# Nanobody edits against dihydrofolate reductase

The target was dihydrofolate reductase from Actinomycetes.

Target sequence: MKVVAIAAVADNGVIGSGQEMLWHISADFRRFKAVTMGHTLVFGRRTFEQVGKLPGRRHIICTRDPHWSHEGVDVATSLCQAVEMAREAGEEICFVAGGGQIYADAFELCDELDITEVHQSPNGAVRFPAIDPAVWVEVRREPRDGFDFVGYRRRA

Starting nanobody, numbered sequentially like the target: QVQLVESGGGLVQAGGSLRLSCAASGSIRSIHIMGWYRQAPGKERELVAAILRLGGSTYYADSVKGRFTISRDNAKNTVYLQMNSLKPEDTAVYYCAALKYYEGDPYWGQGTQVTVSS

Predicted complex (target, then binder):
Amino acid sequence: MKVVAIAAVADNGVIGSGQEMLWHISADFRRFKAVTMGHTLVFGRRTFEQVGKLPGRRHIICTRDPHWSHEGVDVATSLCQAVEMAREAGEEICFVAGGGQIYADAFELCDELDITEVHQSPNGAVRFPAIDPAVWVEVRREPRDGFDFVGYRRRA
Amino acid sequence: QVQLVESGGGLVQAGGSLRLSCAASGSIRSIHIMGWYRQAPGKERELVAAILRLGGSTYYADSVKGRFTISRDNAKNTVYLQMNSLKPEDTAVYYCAALKYYEGDPYWGQGTQVTVSS
Repeated sequence: MKVVAIAAVADNGVIGSGQEMLWHISADFRRFKAVTMGHTLVFGRRTFEQVGKLPGRRHIICTRDPHWSHEGVDVATSLCQAVEMAREAGEEICFVAGGGQIYADAFELCDELDITEVHQSPNGAVRFPAIDPAVWVEVRREPRDGFDFVGYRRRA
Repeated sequence: QVQLVESGGGLVQAGGSLRLSCAASGSIRSIHIMGWYRQAPGKERELVAAILRLGGSTYYADSVKGRFTISRDNAKNTVYLQMNSLKPEDTAVYYCAALKYYEGDPYWGQGTQVTVSS
């Protein structure tokens, strides 16, 4: 099973928001839907409560609250547990879709990063982990107007 | 499941003002972003302004910064576009749009014509 972090990240490392950053990229949303359709999405509870259920995808929601539940989603108490639930189910790909703490927890487990690099530097407190070029190799870049779609693979 | 109804378009002299309204109904809790796009004849539809449905952060295209203001009314599920210092190049059909995170296509209103004469 391949573990992939999928995120939109500004030039200054800021990711989408607990501060409700407006980056209005229909192409990014369309690509996210196309890439993740039929696969598993892992969210933190707070991000899931903002995003909601996305059709055609399995949801595993990370929370430490043992009493939290939601119709039609699976619940994990840690990111590691969420990844193992997807692996045990025979999933080909497990997408880690945020938020910030979930990306931080997942980063060592990821085989690939699917990043939309947004060419803005907004204010924000929540940041994606540093993509160290000693660890991560850029393997794909698709330039667009104001952003790039970028793939990274972990160095062997 | 989301319906958007625009109003407030019309004919105005250059330098004048108009206020557009967009009333949202239906499954609006799933909507994260509301905004205004415009389409001039023979051109592609372009984003003009956007606002988060909750929290109130805003975005403006460079061509309208300082002249246009997007706002919302919490009680009426309505988004407004105040257009000041209008120019002939602002002439277009203005569309209200609503987006969910990670859904590729917006919900669209019917559009309202704005015509700015010299």

All structures and outcomes here are model predictions, untested by experiment.

## Trial 1: Y101L and E103R

In the binder's CDR3, Tyr101 lay against target Phe29 and Val51, and Glu103 formed a salt bridge with target Lys33. Replacing them with leucine and arginine gave a poorer predicted binder, with no reliable pose. Losing an aromatic ring or placing a positive charge near the lysine could each have been responsible.

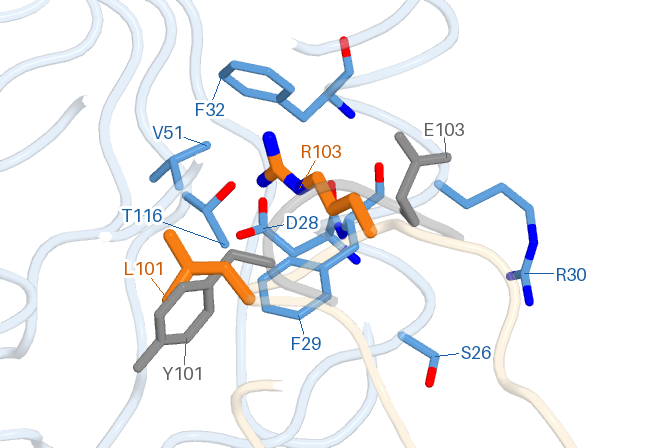
Y101L and E103R overlaid on the earlier pose near target Phe29, Arg30 and Val51, with old side chains gray, new ones orange and target residues blue. Only one of the repeated predictions is pictured each time, with dashes for its possible hydrogen bonds; the discussion ignores those that don't recur across predictions.

## Trial 2: T58Y

Thr58 in CDR2 only grazed target Leu22. With tyrosine there, predicted affinity was essentially unchanged, and the starting design remained the incumbent. The ring met target Gln19 and the pose shifted, adding hydrophobic contacts but breaking binder His32's hydrogen bond. Gains and losses may have cancelled.

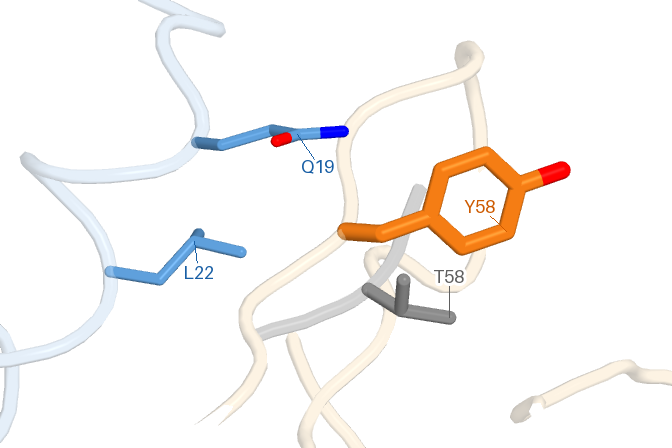
T58Y with target Gln19 and Leu22.

## Trial 3: H32Y

His32 in CDR1 hydrogen-bonded to the backbone of target Gln50. Tyrosine was expected to enhance affinity, and this variant became the incumbent.

Tyr32 rested on target Ser17, Ile25 and Phe29. The pose shifted: binder Tyr102 reached target Phe43, the backbone of binder Gly104 bonded to target Arg30, and binder Tyr101 left Phe29. Covering the helix's nonpolar face was probably worth more than the original hydrogen bond.

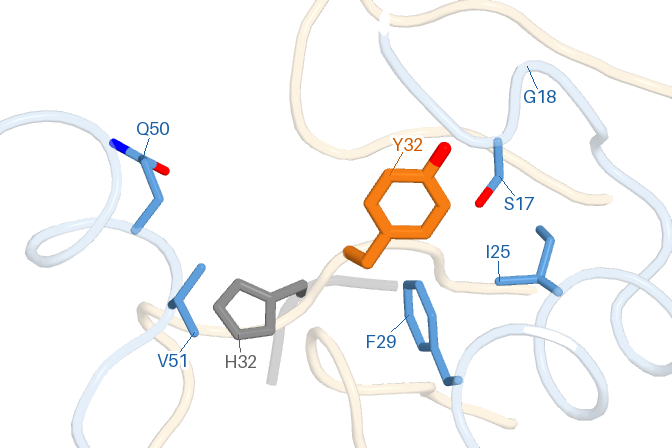
H32Y with target Ser17, Ile25, Phe29 and Gln50.

## Trial 4: Y102R and E103I

In CDR3, Tyr102 sat among target Phe29, Phe32, Phe43, Val51 and Leu54, while Glu103 now merely brushed Phe29. With arginine and isoleucine in their places, predicted affinity decreased sharply. No dependable pose emerged. Burying a charge in that greasy pocket would likely be costly, although the edits were not separated.

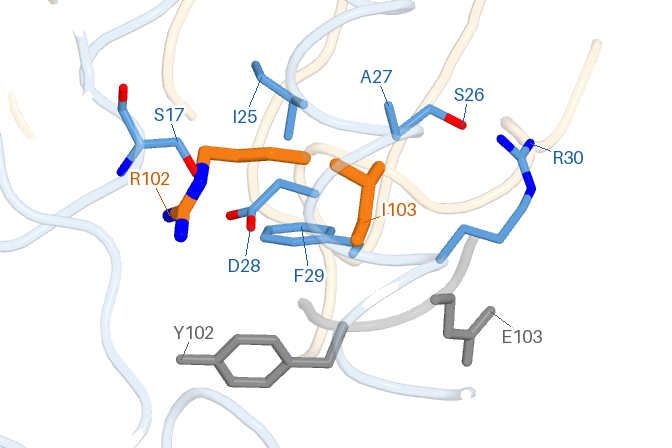
Y102R and E103I overlaid on the earlier pose near target Ile25, Phe29 and Arg30.

## Trial 5: Y102V

Here Tyr102 alone was changed, putting valine at the position facing the target's phenylalanine-lined pocket. The edit was expected to hurt badly, and the binder could not be placed with confidence. Valine is nonpolar but probably too short to fill the space.

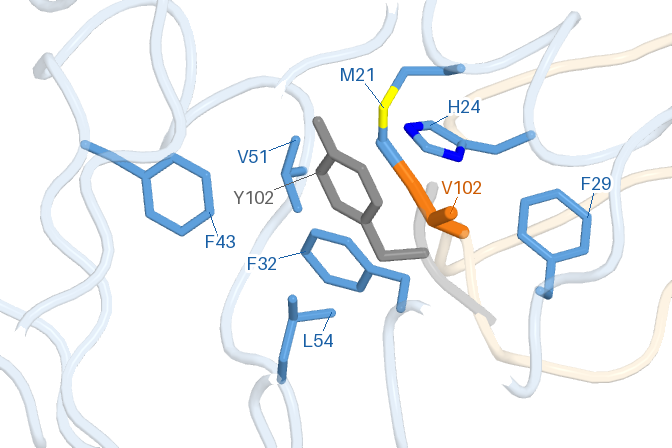
Y102V with target Phe29, Phe32, Phe43, Val51 and Leu54.

## Trial 6: I33Y

Ile33 in CDR1 touched target Ile25. Tyrosine was expected to make little difference, so the incumbent stayed. Tyr33 found no stable partner, and binder Leu99 also lost touch with Ile25. The contacts do not explain why these losses were tolerated.

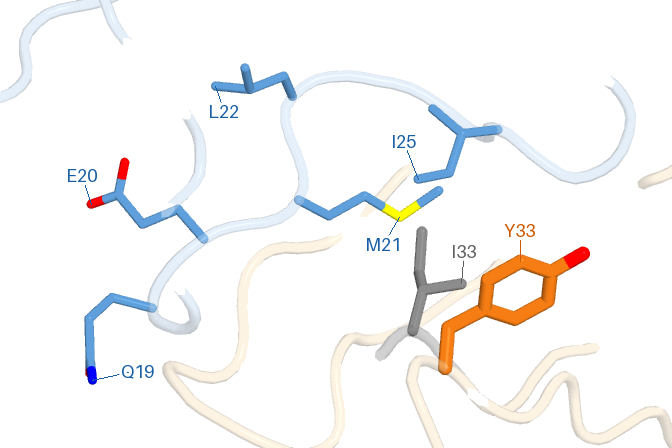
I33Y with target Met21, Leu22 and Ile25.

## Trial 7: Y102M

Methionine replaced Tyr102, whose ring contacted the target's phenylalanines, Val51 and Leu54. The result was a much poorer predicted binder with an uncertain pose. A longer, flexible nonpolar chain apparently could not stand in for a broad, flat ring either.

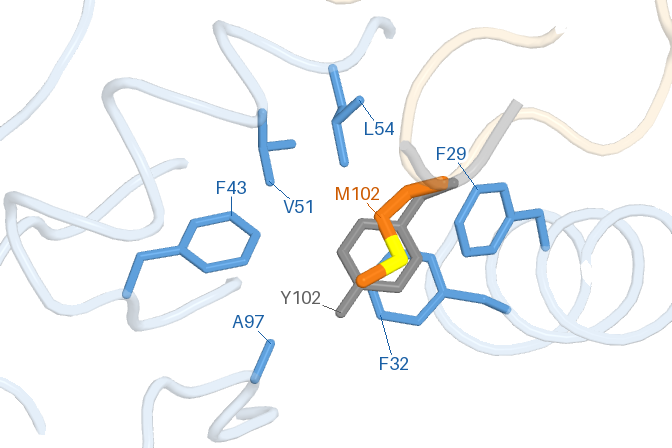
Y102M with target Phe29, Phe32, Phe43 and Leu54.

## Trial 8: S30N and Y101W

Ser30 in CDR1 touched target Val51, and Tyr101 in CDR3 lay on target Gln50 and Val51. Asparagine and tryptophan together were expected to help, and both were carried forward.

Asn30 kept the Val51 contact and added a hydrogen bond to its backbone. Trp101 spanned Phe29 and Val51, while binder Leu47 picked up target Glu20. The larger ring plausibly bridged the nonpolar surface better, but either edit could have supplied the gain.

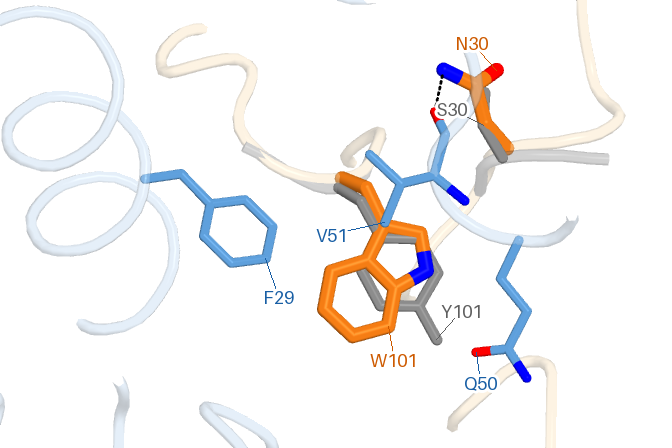
Y101W and S30N with target Phe29, Gln50 and Val51.

## Trial 9: L54S and P106I

The binder's Leu54, in CDR2, leaned on target Gln50, and Pro106 in CDR3 met target Leu22. Predicted affinity increased with serine and isoleucine, making this the new incumbent.

Ser54 hydrogen-bonded to Gln50, and Ile106 covered target Leu22, Trp23 and Ser26. Binder Trp101 gained Gln50, though binder Asn30 lost its hydrogen bond and binder Trp108 left Leu22. A polar partner for the glutamine and fuller packing along the helix may both have contributed.

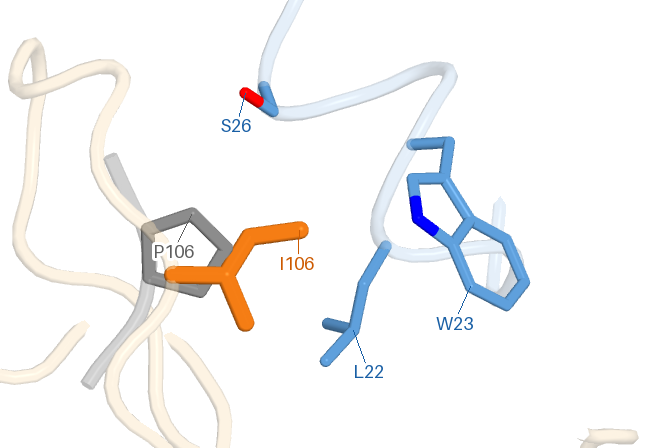
P106I with target Leu22, Trp23 and Ser26.

## Trial 10: Y32F and L99R

Tyr32 in CDR1 and Leu99 in CDR3 both pressed against target Ile25 and Phe29, with Leu99 also touching target Ser26. Phenylalanine and arginine were expected to reduce affinity severely, and no trustworthy pose was found. A charge against this nonpolar face seemed the likelier cause, but the missing hydroxyl could not be excluded.

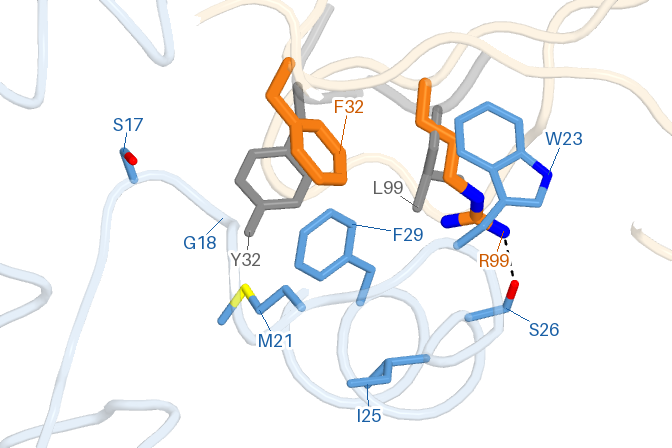
L99R and Y32F with target Ile25, Ser26 and Phe29.

## Trial 11: W101Y and I106P

These edits restored the starting residues where Trp101 touched target Phe29, Gln50 and Val51 and Ile106 touched target Leu22, Trp23 and Ser26. Predicted affinity fell steeply. Tyr101 missed Phe29, Pro106 retained only Leu22, and binder Leu47 lost target Met21. The reduced coverage suggested that at least one of the larger side chains mattered.

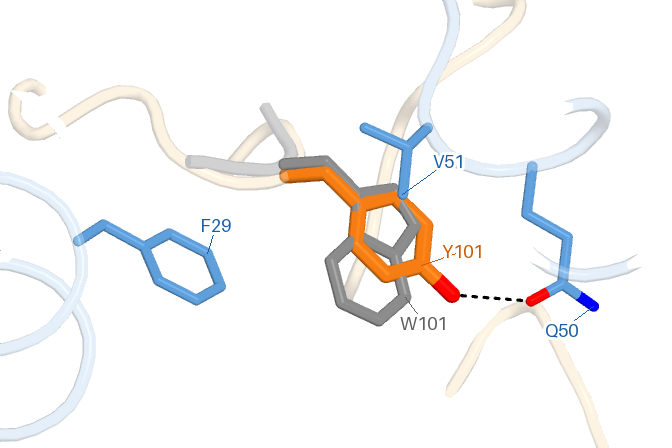
W101Y with target Phe29, Gln50 and Val51.

## Trial 12: G104N and I106W

Gly104 in CDR3 made backbone hydrogen bonds to target Ser26 and Arg30, beside Ile106 on target Leu22, Trp23 and Ser26. Asparagine and tryptophan produced a far poorer predicted binder whose placement was unresolved. Either enlargement might have crowded a loop lying close to the helix.

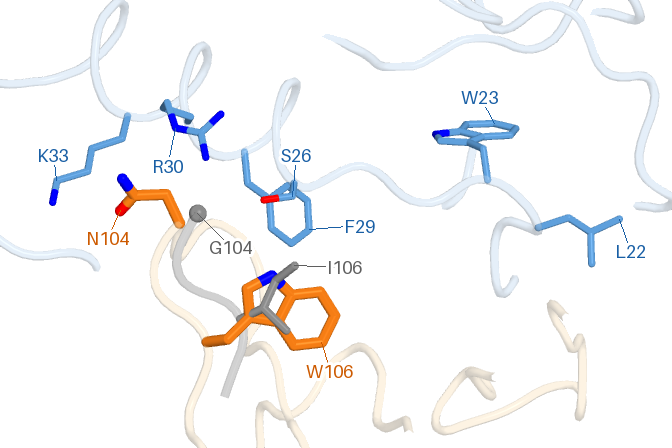
G104N and I106W with target Leu22, Trp23, Ser26 and Arg30.

## Trial 13: S54T and G104H

Binder Ser54 hydrogen-bonded to target Gln50, and binder Gly104 to target Ser26 and Arg30. Switching to threonine and histidine was expected to hurt. Thr54 scarcely reached Gln50. His104 lay against Ser26 and Arg30 but kept its backbone bond only to Ser26, and binder Trp101 lost target Phe29. The added bulk may have disturbed close polar contacts at either site.

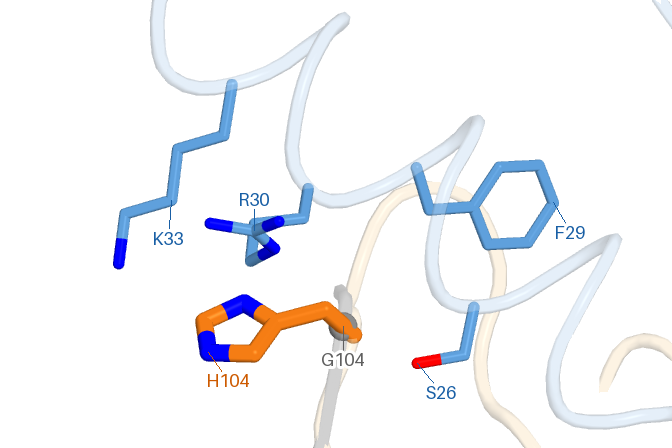
G104H with target Ser26, Phe29 and Arg30.

## Trial 14: I106L

Ile106, seated on target Leu22, Trp23 and Ser26, was exchanged for its isomer leucine. Predicted affinity decreased. Leu106 only skimmed Leu22, and the binder's framework Tyr37 lost its hydrogen bond to that residue's backbone. Other contacts rearranged around target Met21 and Leu22. Since the side chains are the same size, isoleucine's branching near the backbone probably gave the closer fit.

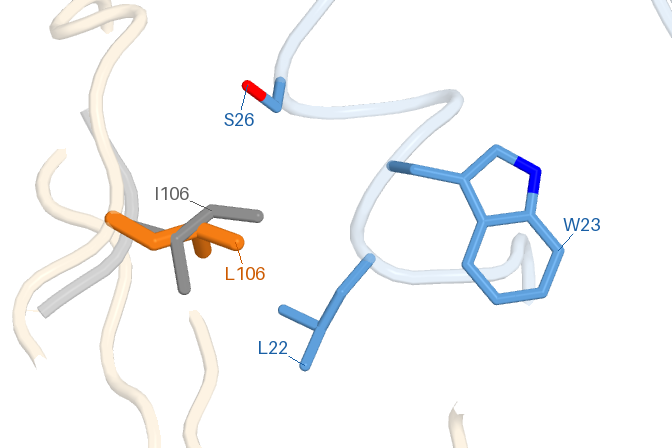
I106L with target Leu22, Trp23 and Ser26.

## Trial 15: I33M and Y102I

Binder Ile33 touched target Leu22 and Ile25, while binder Tyr102 occupied the hydrophobic pocket. Methionine and isoleucine were expected to reduce affinity greatly, leaving no credible pose. Given the earlier substitutions at 102, loss of the ring was the leading suspect, though Met33 was never tried alone.

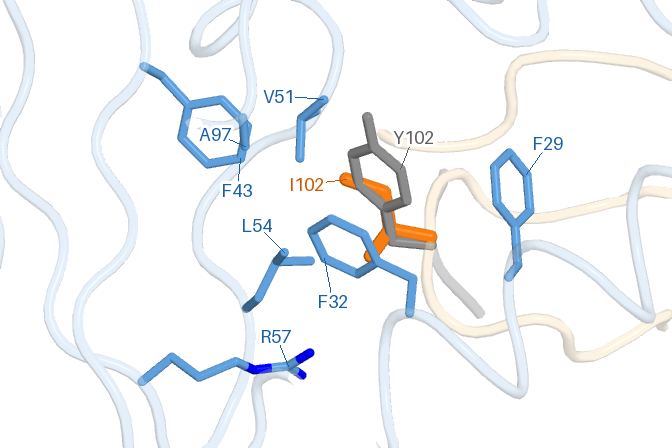
Y102I with target Phe29, Phe32, Phe43, Val51 and Leu54.

## Trial 16: E103L and D105P

In CDR3, Glu103 had little contact beyond a brush with target Phe29, and Asp105 formed a salt bridge with target Arg30. With leucine and proline, the variant was a much poorer predicted binder and lacked a convincing pose. Proline removed the arginine's charge partner and may have distorted the loop, but Leu103 could also have contributed.

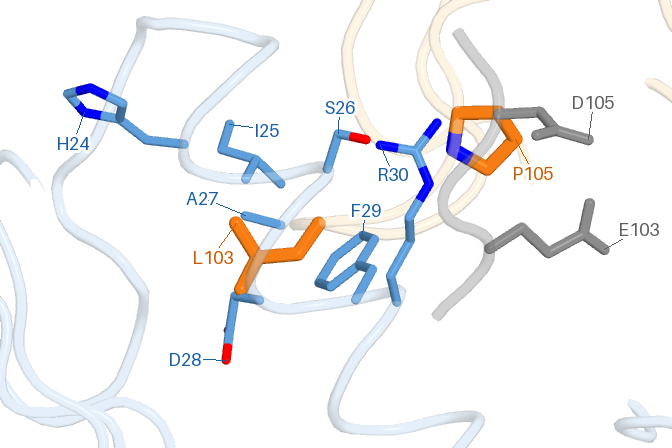
E103L and D105P overlaid on the earlier pose near target Ser26, Phe29 and Arg30.

## The final design

The best design came from trial 9 and carried S30N, H32Y, L54S, Y101W and P106I. It was a far better predicted binder than the starting nanobody, with a confidently modelled interface.

Final sequence: QVQLVESGGGLVQAGGSLRLSCAASGSIRNIYIMGWYRQAPGKERELVAAILRSGGSTYYADSVKGRFTISRDNAKNTVYLQMNSLKPEDTAVYYCAALKWYEGDIYWGQGTQVTVSS

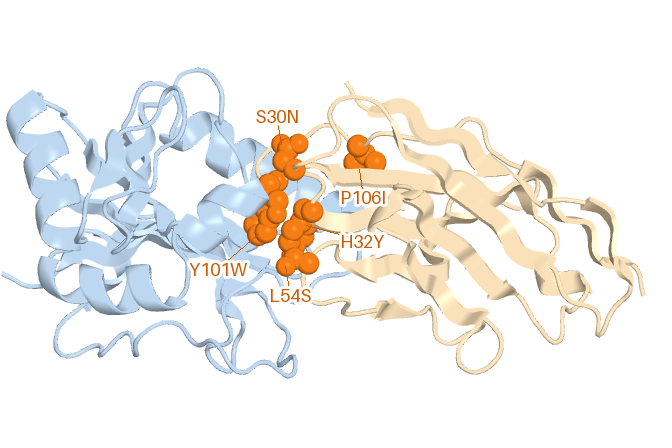
The final complex, with the target pale blue, the binder pale orange and side chains differing from the start as orange spheres.

## What this target wants from a binder

The predictions favored tyrosine at binder position 102, filling the pocket formed by target Phe29, Phe32, Phe43, Val51 and Leu54. Other aromatics were not tried there. Binder Tyr32, Leu99 and Trp101 supplied ring or hydrocarbon surface around target Phe29, while the branched Ile106 fitted against target Leu22, Trp23 and Ser26. The binder's framework Tyr37 and Trp108 also covered Trp23.

The favored polar contacts joined binder Ser54 to target Gln50, the backbone of binder Gly104 to target Ser26 and Arg30, and binder Asp105 to Arg30. Support for these came only from paired edits.

The predictions argued most clearly against nonaromatic residues at binder position 102 and leucine at 106. Less directly, they discouraged positive charge at 99, side chains at 104, proline at 105, and proline or tryptophan at 106.